A tryptophan sits on one of this target's helices, among leucines, valines and methionines, with arginines and aspartates nearby. The target is a DUF2285 domain-containing protein from Pseudomonadota, possibly just one domain of it, and the binder is a nanobody.

Target sequence: MLRPRLDAPIADEPPNSDQLTDYDEVHVIHYVILLDAERDRVAWEDVAREALLIDPDREPARARRAYETHLARARWMANSGWQQMLRAGGVNDLRRHAPD

Starting nanobody: QVQLQESGGGLVAAGGSLRLSCAASGNNFRLIIMGWYRQAPGKERELVASILGGDMPFYADSVKGRFTISRDNAKNTVYLAMASLKPEDTAVYYCAADSDIDLVLQFGRPGSIDYWGQGTQVTVSS

The two are predicted to dock like this:
Amino acid sequence: MLRPRLDAPIADEPPNSDQLTDYDEVHVIHYVILLDAERDRVAWEDVAREALLIDPDREPARARRAYETHLARARWMANSGWQQMLRAGGVNDLRRHAPD
Amino acid sequence: QVQLQESGGGLVAAGGSLRLSCAASGNNFRLIIMGWYRQAPGKERELVASILGGDMPFYADSVKGRFTISRDNAKNTVYLAMASLKPEDTAVYYCAADSDIDLVLQFGRPGSIDYWGQGTQVTVSS
């Protein structure tokens, strides 16, 4: 399991998969930020600028797309992916976790 | 320094319900993941449920569908609502938390956890 990094490169769209991807493992904290922002009714422009690092004033279509696709993936993480992540790490492969 | 205080344990008949609470206190803390472990006599401490942020819960198979974890940021409190309790749920329940982004995925490993409560006893009678 790959370690989350807030400085990891952010794609315009996350992978579209029924399964957990390396991108998801690295960006799980970004997904937390997106879900918390939605709950708190933070404007999507601020989320794109601050969490996804795409300036909505310069690139509004790109910023909106990245926001929508990452938020959709974050919801999938909350419903399925996070559970897969912890089960895989707990049973199958310590190589996927940072060793202590 | 963060301190975790559990409450809500006790004795309950099988089929009953309990709600555990864990209040976090301290200066300038950010707890990204919180959760509950339990330890029955003679057994190892095991993860019961965790919540990443406010919206990403995890449940052990033995409790899924019966237990619900939730978090109230206004009170700095995590809850475990336990329903349909069984005698095998009898254990000391420990609140656990971590603030380190780098270690959040290791929350299933008790040796990697930064903060623990003192525990609250749950006893389910037949």

That tryptophan is the target's W82. Numbering runs sequentially along each chain, without an antibody scheme. All structures and effects come from comparing computed models, and none is measured. Each variant is built on the best design so far, called the reference.

## Positions 54 and 58

What happens with G to I at position 54 and F to W at 58, both in CDR2? G54 makes a backbone hydrogen bond to target R39, while F58 rests on target Q83 and L86.

Predicted binding is about the same, so the reference stays. The pose shifts: I54 packs against R39, W58 keeps only L86, and binder M56 loses target Y31, V32 and L35. Gains and losses may cancel.

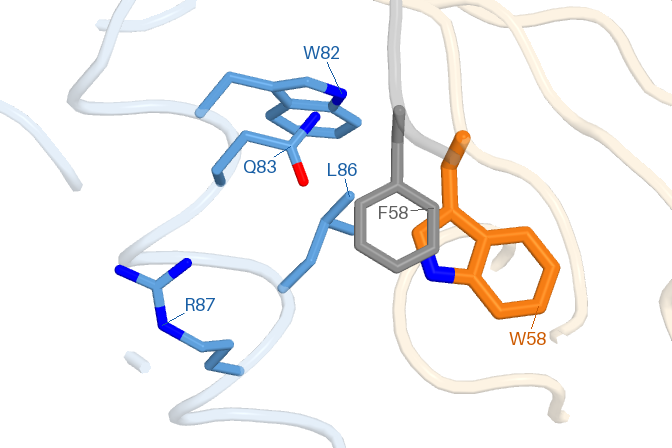
F to W at 58, with the old side chain gray, the new one orange, and target W82, Q83, L86 and R87 blue. The close-ups each come from a single predicted structure, whose polar contacts are dashed; the text goes by what most predictions agree on, which may be fewer bonds.

## Positions 55 and 58

How about D to A at position 55 and F to Y at 58? D55 touches target L35 and forms a salt bridge with R39, but lies near the like-charged D36. F58 sits on Q83 and L86.

The modelled interaction gets stronger, and both mutations carry forward. In a shifted pose, A55 keeps L35, Y58 adds target V91, and binder G54 hydrogen-bonds to D36. Relieving the repulsion may help, though neither mutation is tested alone.

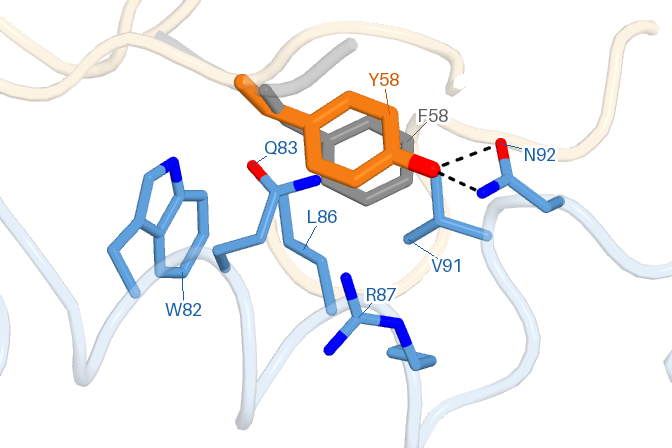
F to Y at 58, beside target Q83, L86 and V91.

## Positions 101 and 108

Does CDR3 suit I to E at position 101 and G to R at 108? I101 packs against target L6 and I29, whereas G108 only grazes V91.

This variant is predicted to bind worse and is dropped. R108 packs on target L86 and bonds to its backbone, but E101 finds no steady partner and binder L105 leaves target W82. The lost hydrophobic packing probably outweighs the gain.

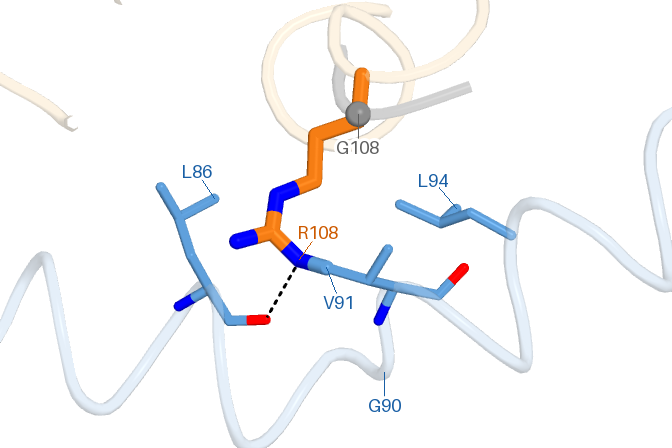
G to R at 108, near target L86 and V91.

## Positions 33, 57 and 102

What about I to M at position 33, P to L at 57 and D to E at 102? I33 brushes target W82, P57 skims A78, W82 and Q83, and D102 has a backbone hydrogen bond with R3.

Together they are predicted to impair binding, and none is kept. M33 packs against W82 and E102 forms a salt bridge with R3, while L57 stays marginal. Binder Y59 and R71 lose backbone hydrogen bonds to target Q83 and R39, which may be the greater cost.

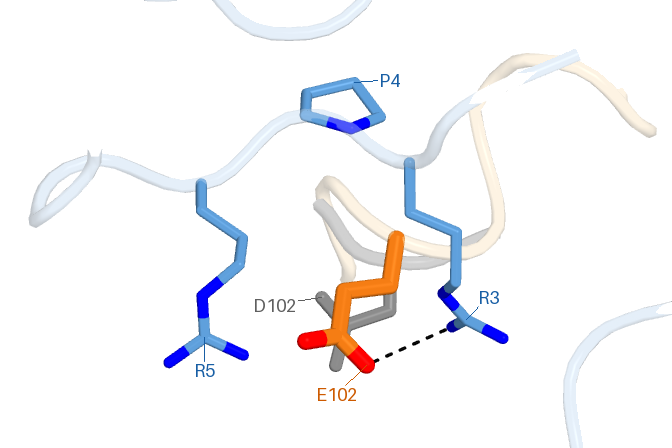
D to E at 102, alongside target R3, P4 and R5.

## Positions 102, 108 and 109

What if D to E at position 102 joins G to R at 108 and R to N at 109? D102 bonds with target R3, G108 grazes V91, and R109 lightly touches D93, L94 and H97.

The variant is predicted to bind better and becomes the reference. R108 packs against target G89 and bonds to its backbone, E102 only skims R3 and P4, and N109 has no steady contact. These sparse contacts leave the gain unexplained.

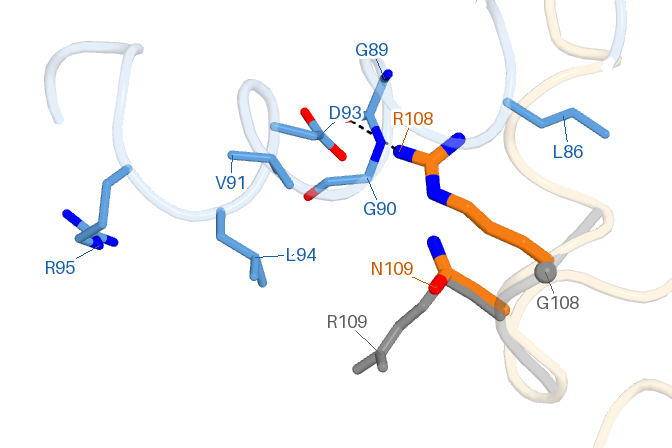
R to N at 109 and G to R at 108, near target G89, D93 and L94.

## Positions 101 and 108 again

How does I to E at position 101 fare with R to Y at 108? I101 lies on target L6 and I29, and R108 on G89.

The modelled interaction gets much stronger, so both mutations stay. Y108 packs against target W82, L86 and V91, a hydrophobic patch that plausibly suits an aromatic ring. This time E101 keeps L6 and I29. Binder Y58 also gains a hydrogen bond to target N92, and E102 one to the L6 backbone, so the benefit may be spread around.

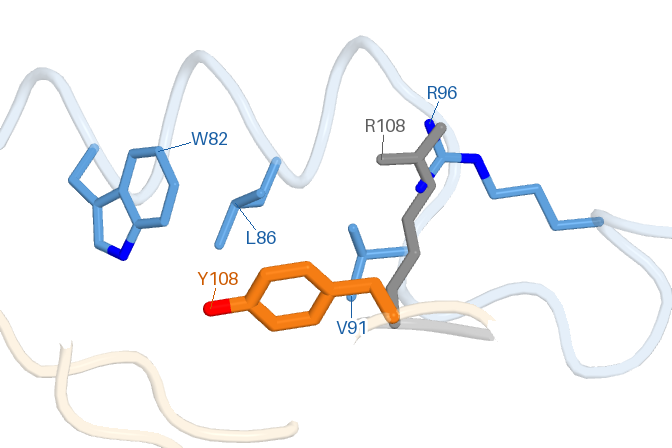
R to Y at 108, with the old binder laid onto the new pose, beside target W82, L86 and V91.

## Positions 53, 57 and 104

Is there room for G to R at position 53, P to M at 57 and V to F at 104? The old contacts are all faint: G53 with target V32 and D36, P57 with A78, W82 and Q83, and V104 with P4 and I29.

Predicted binding is far worse, and the reference stands. The model cannot place the binder with confidence. Crowding is possible, but no contacts identify the cause.

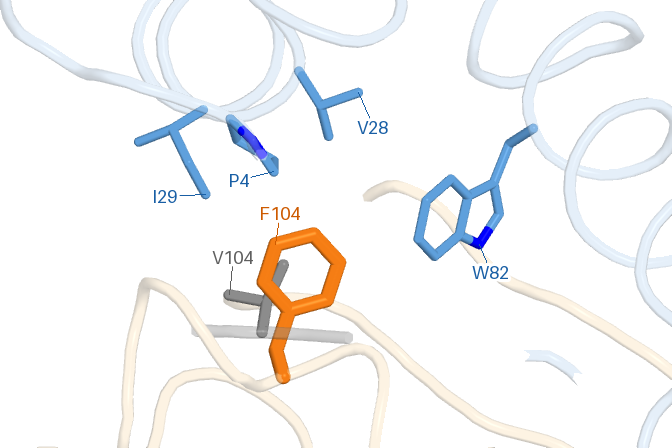
V to F at 104, with target P4, V28, I29 and W82.

## Positions 105, 108 and 109

What follows from L to V at position 105, Y to R at 108 and N to S at 109? L105 packs against target M1, W82 and M85, Y108 covers W82, L86 and V91, and N109 brushes H97.

The modelled interaction gets much weaker, and the variant is discarded. The pose moves, V105 has no steady partner, and R108 and S109 make only glancing contacts. Both 105 and 108 let go of W82, a likely reason.

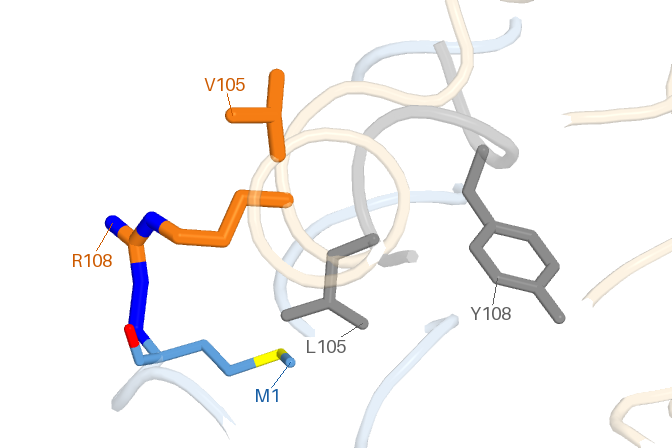
Y to R at 108 and L to V at 105, with the old binder laid onto the new pose and target M1 drawn.

## Positions 55 and 108

What about A to E at position 55 with Y to G at 108? A55 touches target L35, and Y108 spans W82, L86 and V91.

The pair is predicted to impair binding severely and is not kept. E55 restores a salt bridge to target R39, but G108 merely grazes V91. The bridge apparently cannot make up for the missing ring.

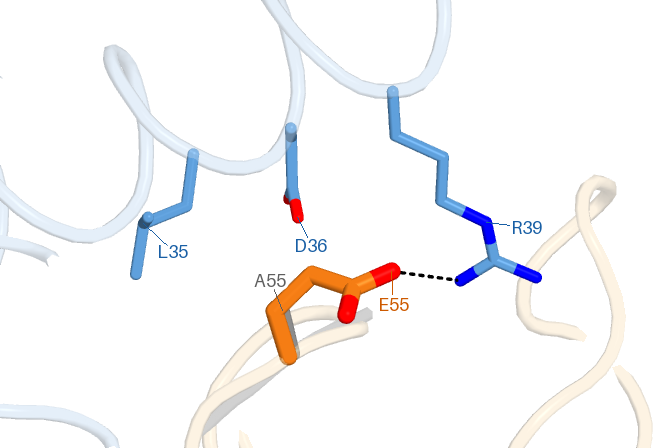
A to E at 55, beside target L35, D36 and R39.

## Another pairing at 101 and 108

Do E to I at position 101 and Y to L at 108 fit? E101 rests on target L6 and I29, and Y108 on W82, L86 and V91.

This variant is predicted to bind far worse, leaving the reference unchanged. I101 makes the same contacts, while L108 holds L86 and V91 but misses W82. Binder Y58 and K75 also lose their links to target N92 and D36. Hydrophobicity alone seems insufficient at 108.

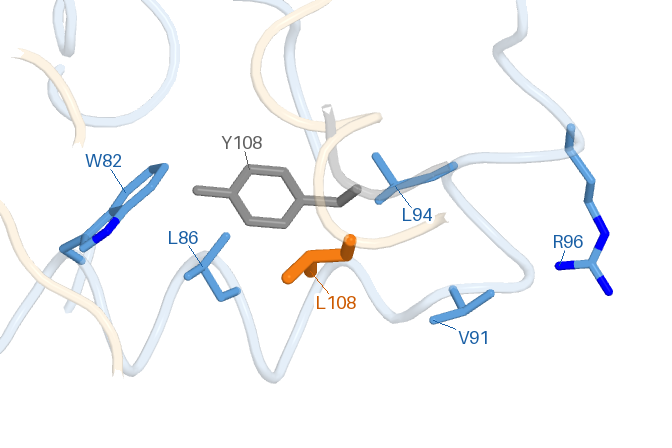
Y to L at 108, near target W82, L86 and V91.

## Positions 104 and 105

What do V to W at position 104 and L to I at 105 do? V104 skims target P4 and I29, while L105 lies against M1, W82 and M85.

The modelled interaction weakens sharply, so neither carries forward. In a shifted pose, W104 covers target P4, W82, M85 and L86, and I105 sits on M1 and L94. The large ring may displace its neighbour from W82.

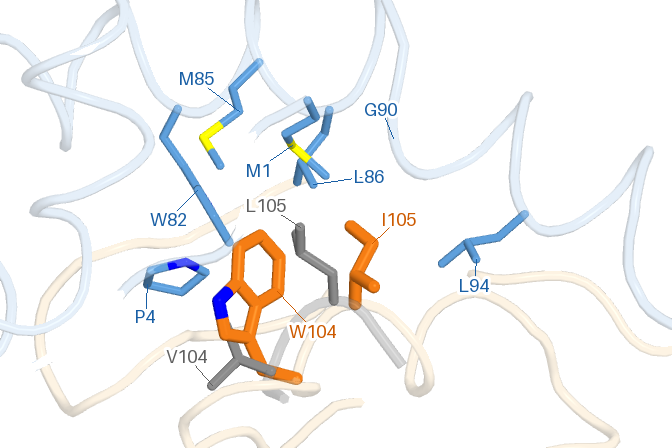
L to I at 105 and V to W at 104, with target M1, P4, W82, M85 and L94.

## Positions 57 and 58

How does CDR2 take P to Q at position 57 and Y to A at 58? P57 skims target A78, W82 and Q83. Y58 packs on Q83 and L86 and hydrogen-bonds to N92.

Binding is predicted to be far worse, and both are dropped. The new residues barely reach the target, and binder R71 and K75 lose target R39 and D36. Alanine offers neither ring nor hydroxyl, which probably contributes.

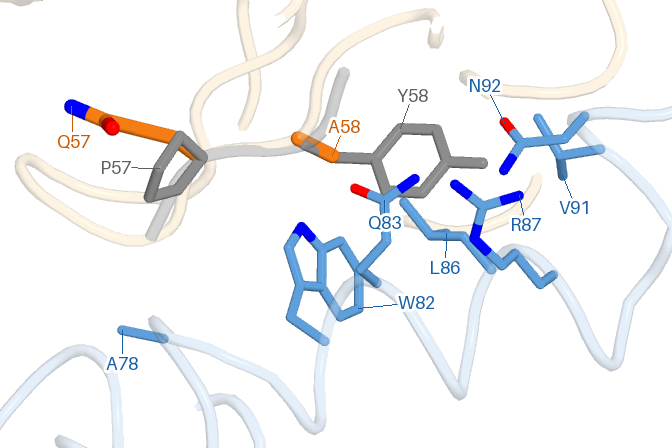
Y to A at 58 and P to Q at 57, near target W82, Q83, L86 and N92.

## Positions 32 and 108

What of I to V at position 32, in CDR1, and Y to I at 108? Binder I32 brushes target I29 and V32, and Y108 contacts W82, L86 and V91.

The reference stays, as the modelled interaction gets much weaker. The pose shifts, with the new valine still marginal and I108 on target L86 and G90. Like leucine, isoleucine misses W82, a plausible cause.

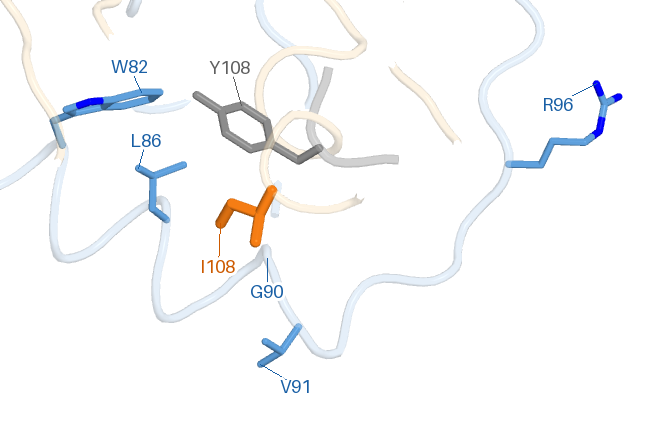
Y to I at 108, beside target W82, L86, G90 and V91.

## Positions 58 and 104

How do Y to M at position 58 and V to Y at 104 compare? Y58 engages target Q83, L86 and N92, while V104 grazes P4 and I29.

The variant is predicted to bind worse and is set aside. Y104 packs against target P4, V28, I29 and W82, but M58 keeps only L86, and binder M56 trades target Y31 and V32 for L35 and M77. The new packing seems not to cover the losses.

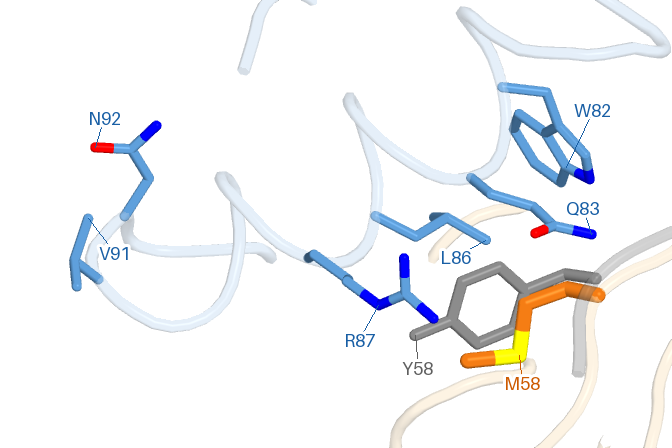
Y to M at 58, with target Q83, L86 and N92.

## Positions 55, 101 and 108

What comes of A to M at position 55, E to T at 101 and Y to W at 108? A55 touches target L35, E101 touches L6 and I29, and Y108 touches W82, L86 and V91.

They are predicted to impair binding greatly, and none stays. M55 adds target R39, T101 keeps only I29, and W108 lies on L86 and G89, away from W82. Ring shape may matter as well as aromatic character.

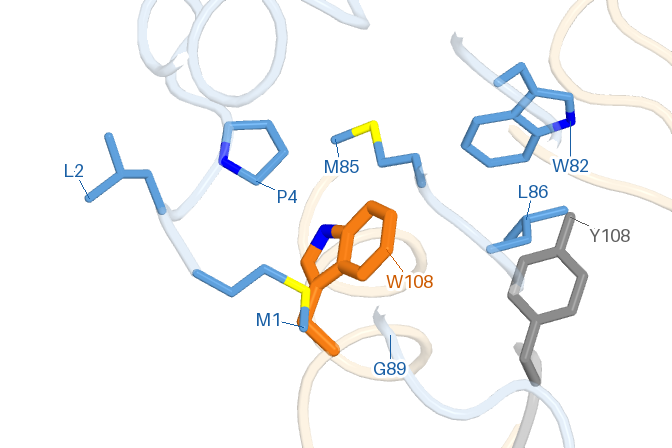
Y to W at 108, with the old binder laid onto the new pose, near target W82, L86 and G89.

## Positions 57 and 109

What happens with P to Y at position 57 and N to L at 109? P57 lightly touches target A78, W82 and Q83, and N109 brushes H97.

The modelled interaction gets far weaker, so the reference holds. L109 packs against target L94 and R95, while Y57 remains marginal. Binder M56 loses target Y31 and V32, and Y58 loses N92, suggesting that proline helps shape CDR2.

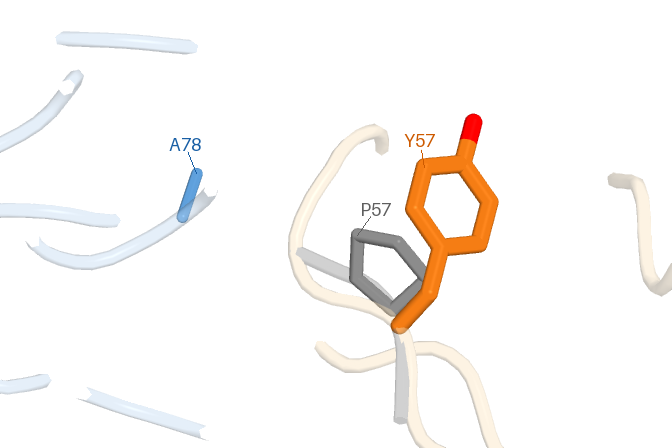
P to Y at 57, with target A78.

## What this target wants

The best design is the sixth variant, which carries A55, Y58, E101, E102, Y108 and N109. It has a confidently modelled interface and is predicted to bind far better than the start.

Final nanobody: QVQLQESGGGLVAAGGSLRLSCAASGNNFRLIIMGWYRQAPGKERELVASILGGAMPYYADSVKGRFTISRDNAKNTVYLAMASLKPEDTAVYYCAADSDEELVLQFYNPGSIDYWGQGTQVTVSS

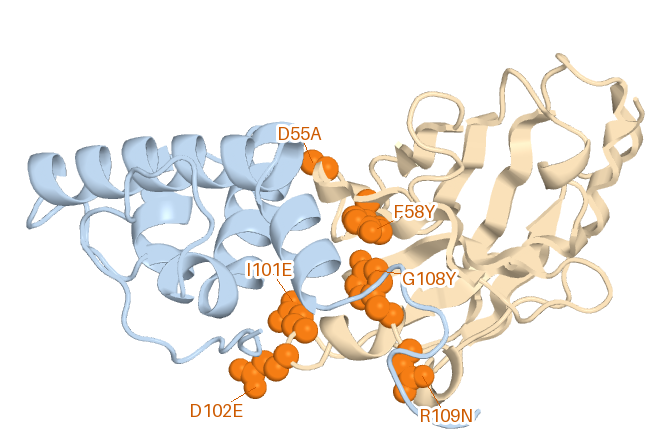
The final complex, with the target pale blue, the binder pale orange and side chains that differ from the start as orange spheres.

The predictions favor surrounding target W82 with hydrophobic side chains: binder L52, M56, L105 and Y108. Tyrosine suits 108, where it also covers target L86 and V91, and 58, where it packs on Q83 and L86 and bonds to N92. Every variant replacing either tyrosine is predicted to bind worse, though always alongside other mutations.

At the edges, they favor a small neutral residue at 55 near target D36, and glutamates at 101 and 102 lying along the target's N-terminal loop. Framework D61 and K75 supply salt bridges to target R87 and D36.

The models argue against bulky rings at 104, replacing P57 or L105, and chasing a new salt bridge or contact at the expense of the packing around W82.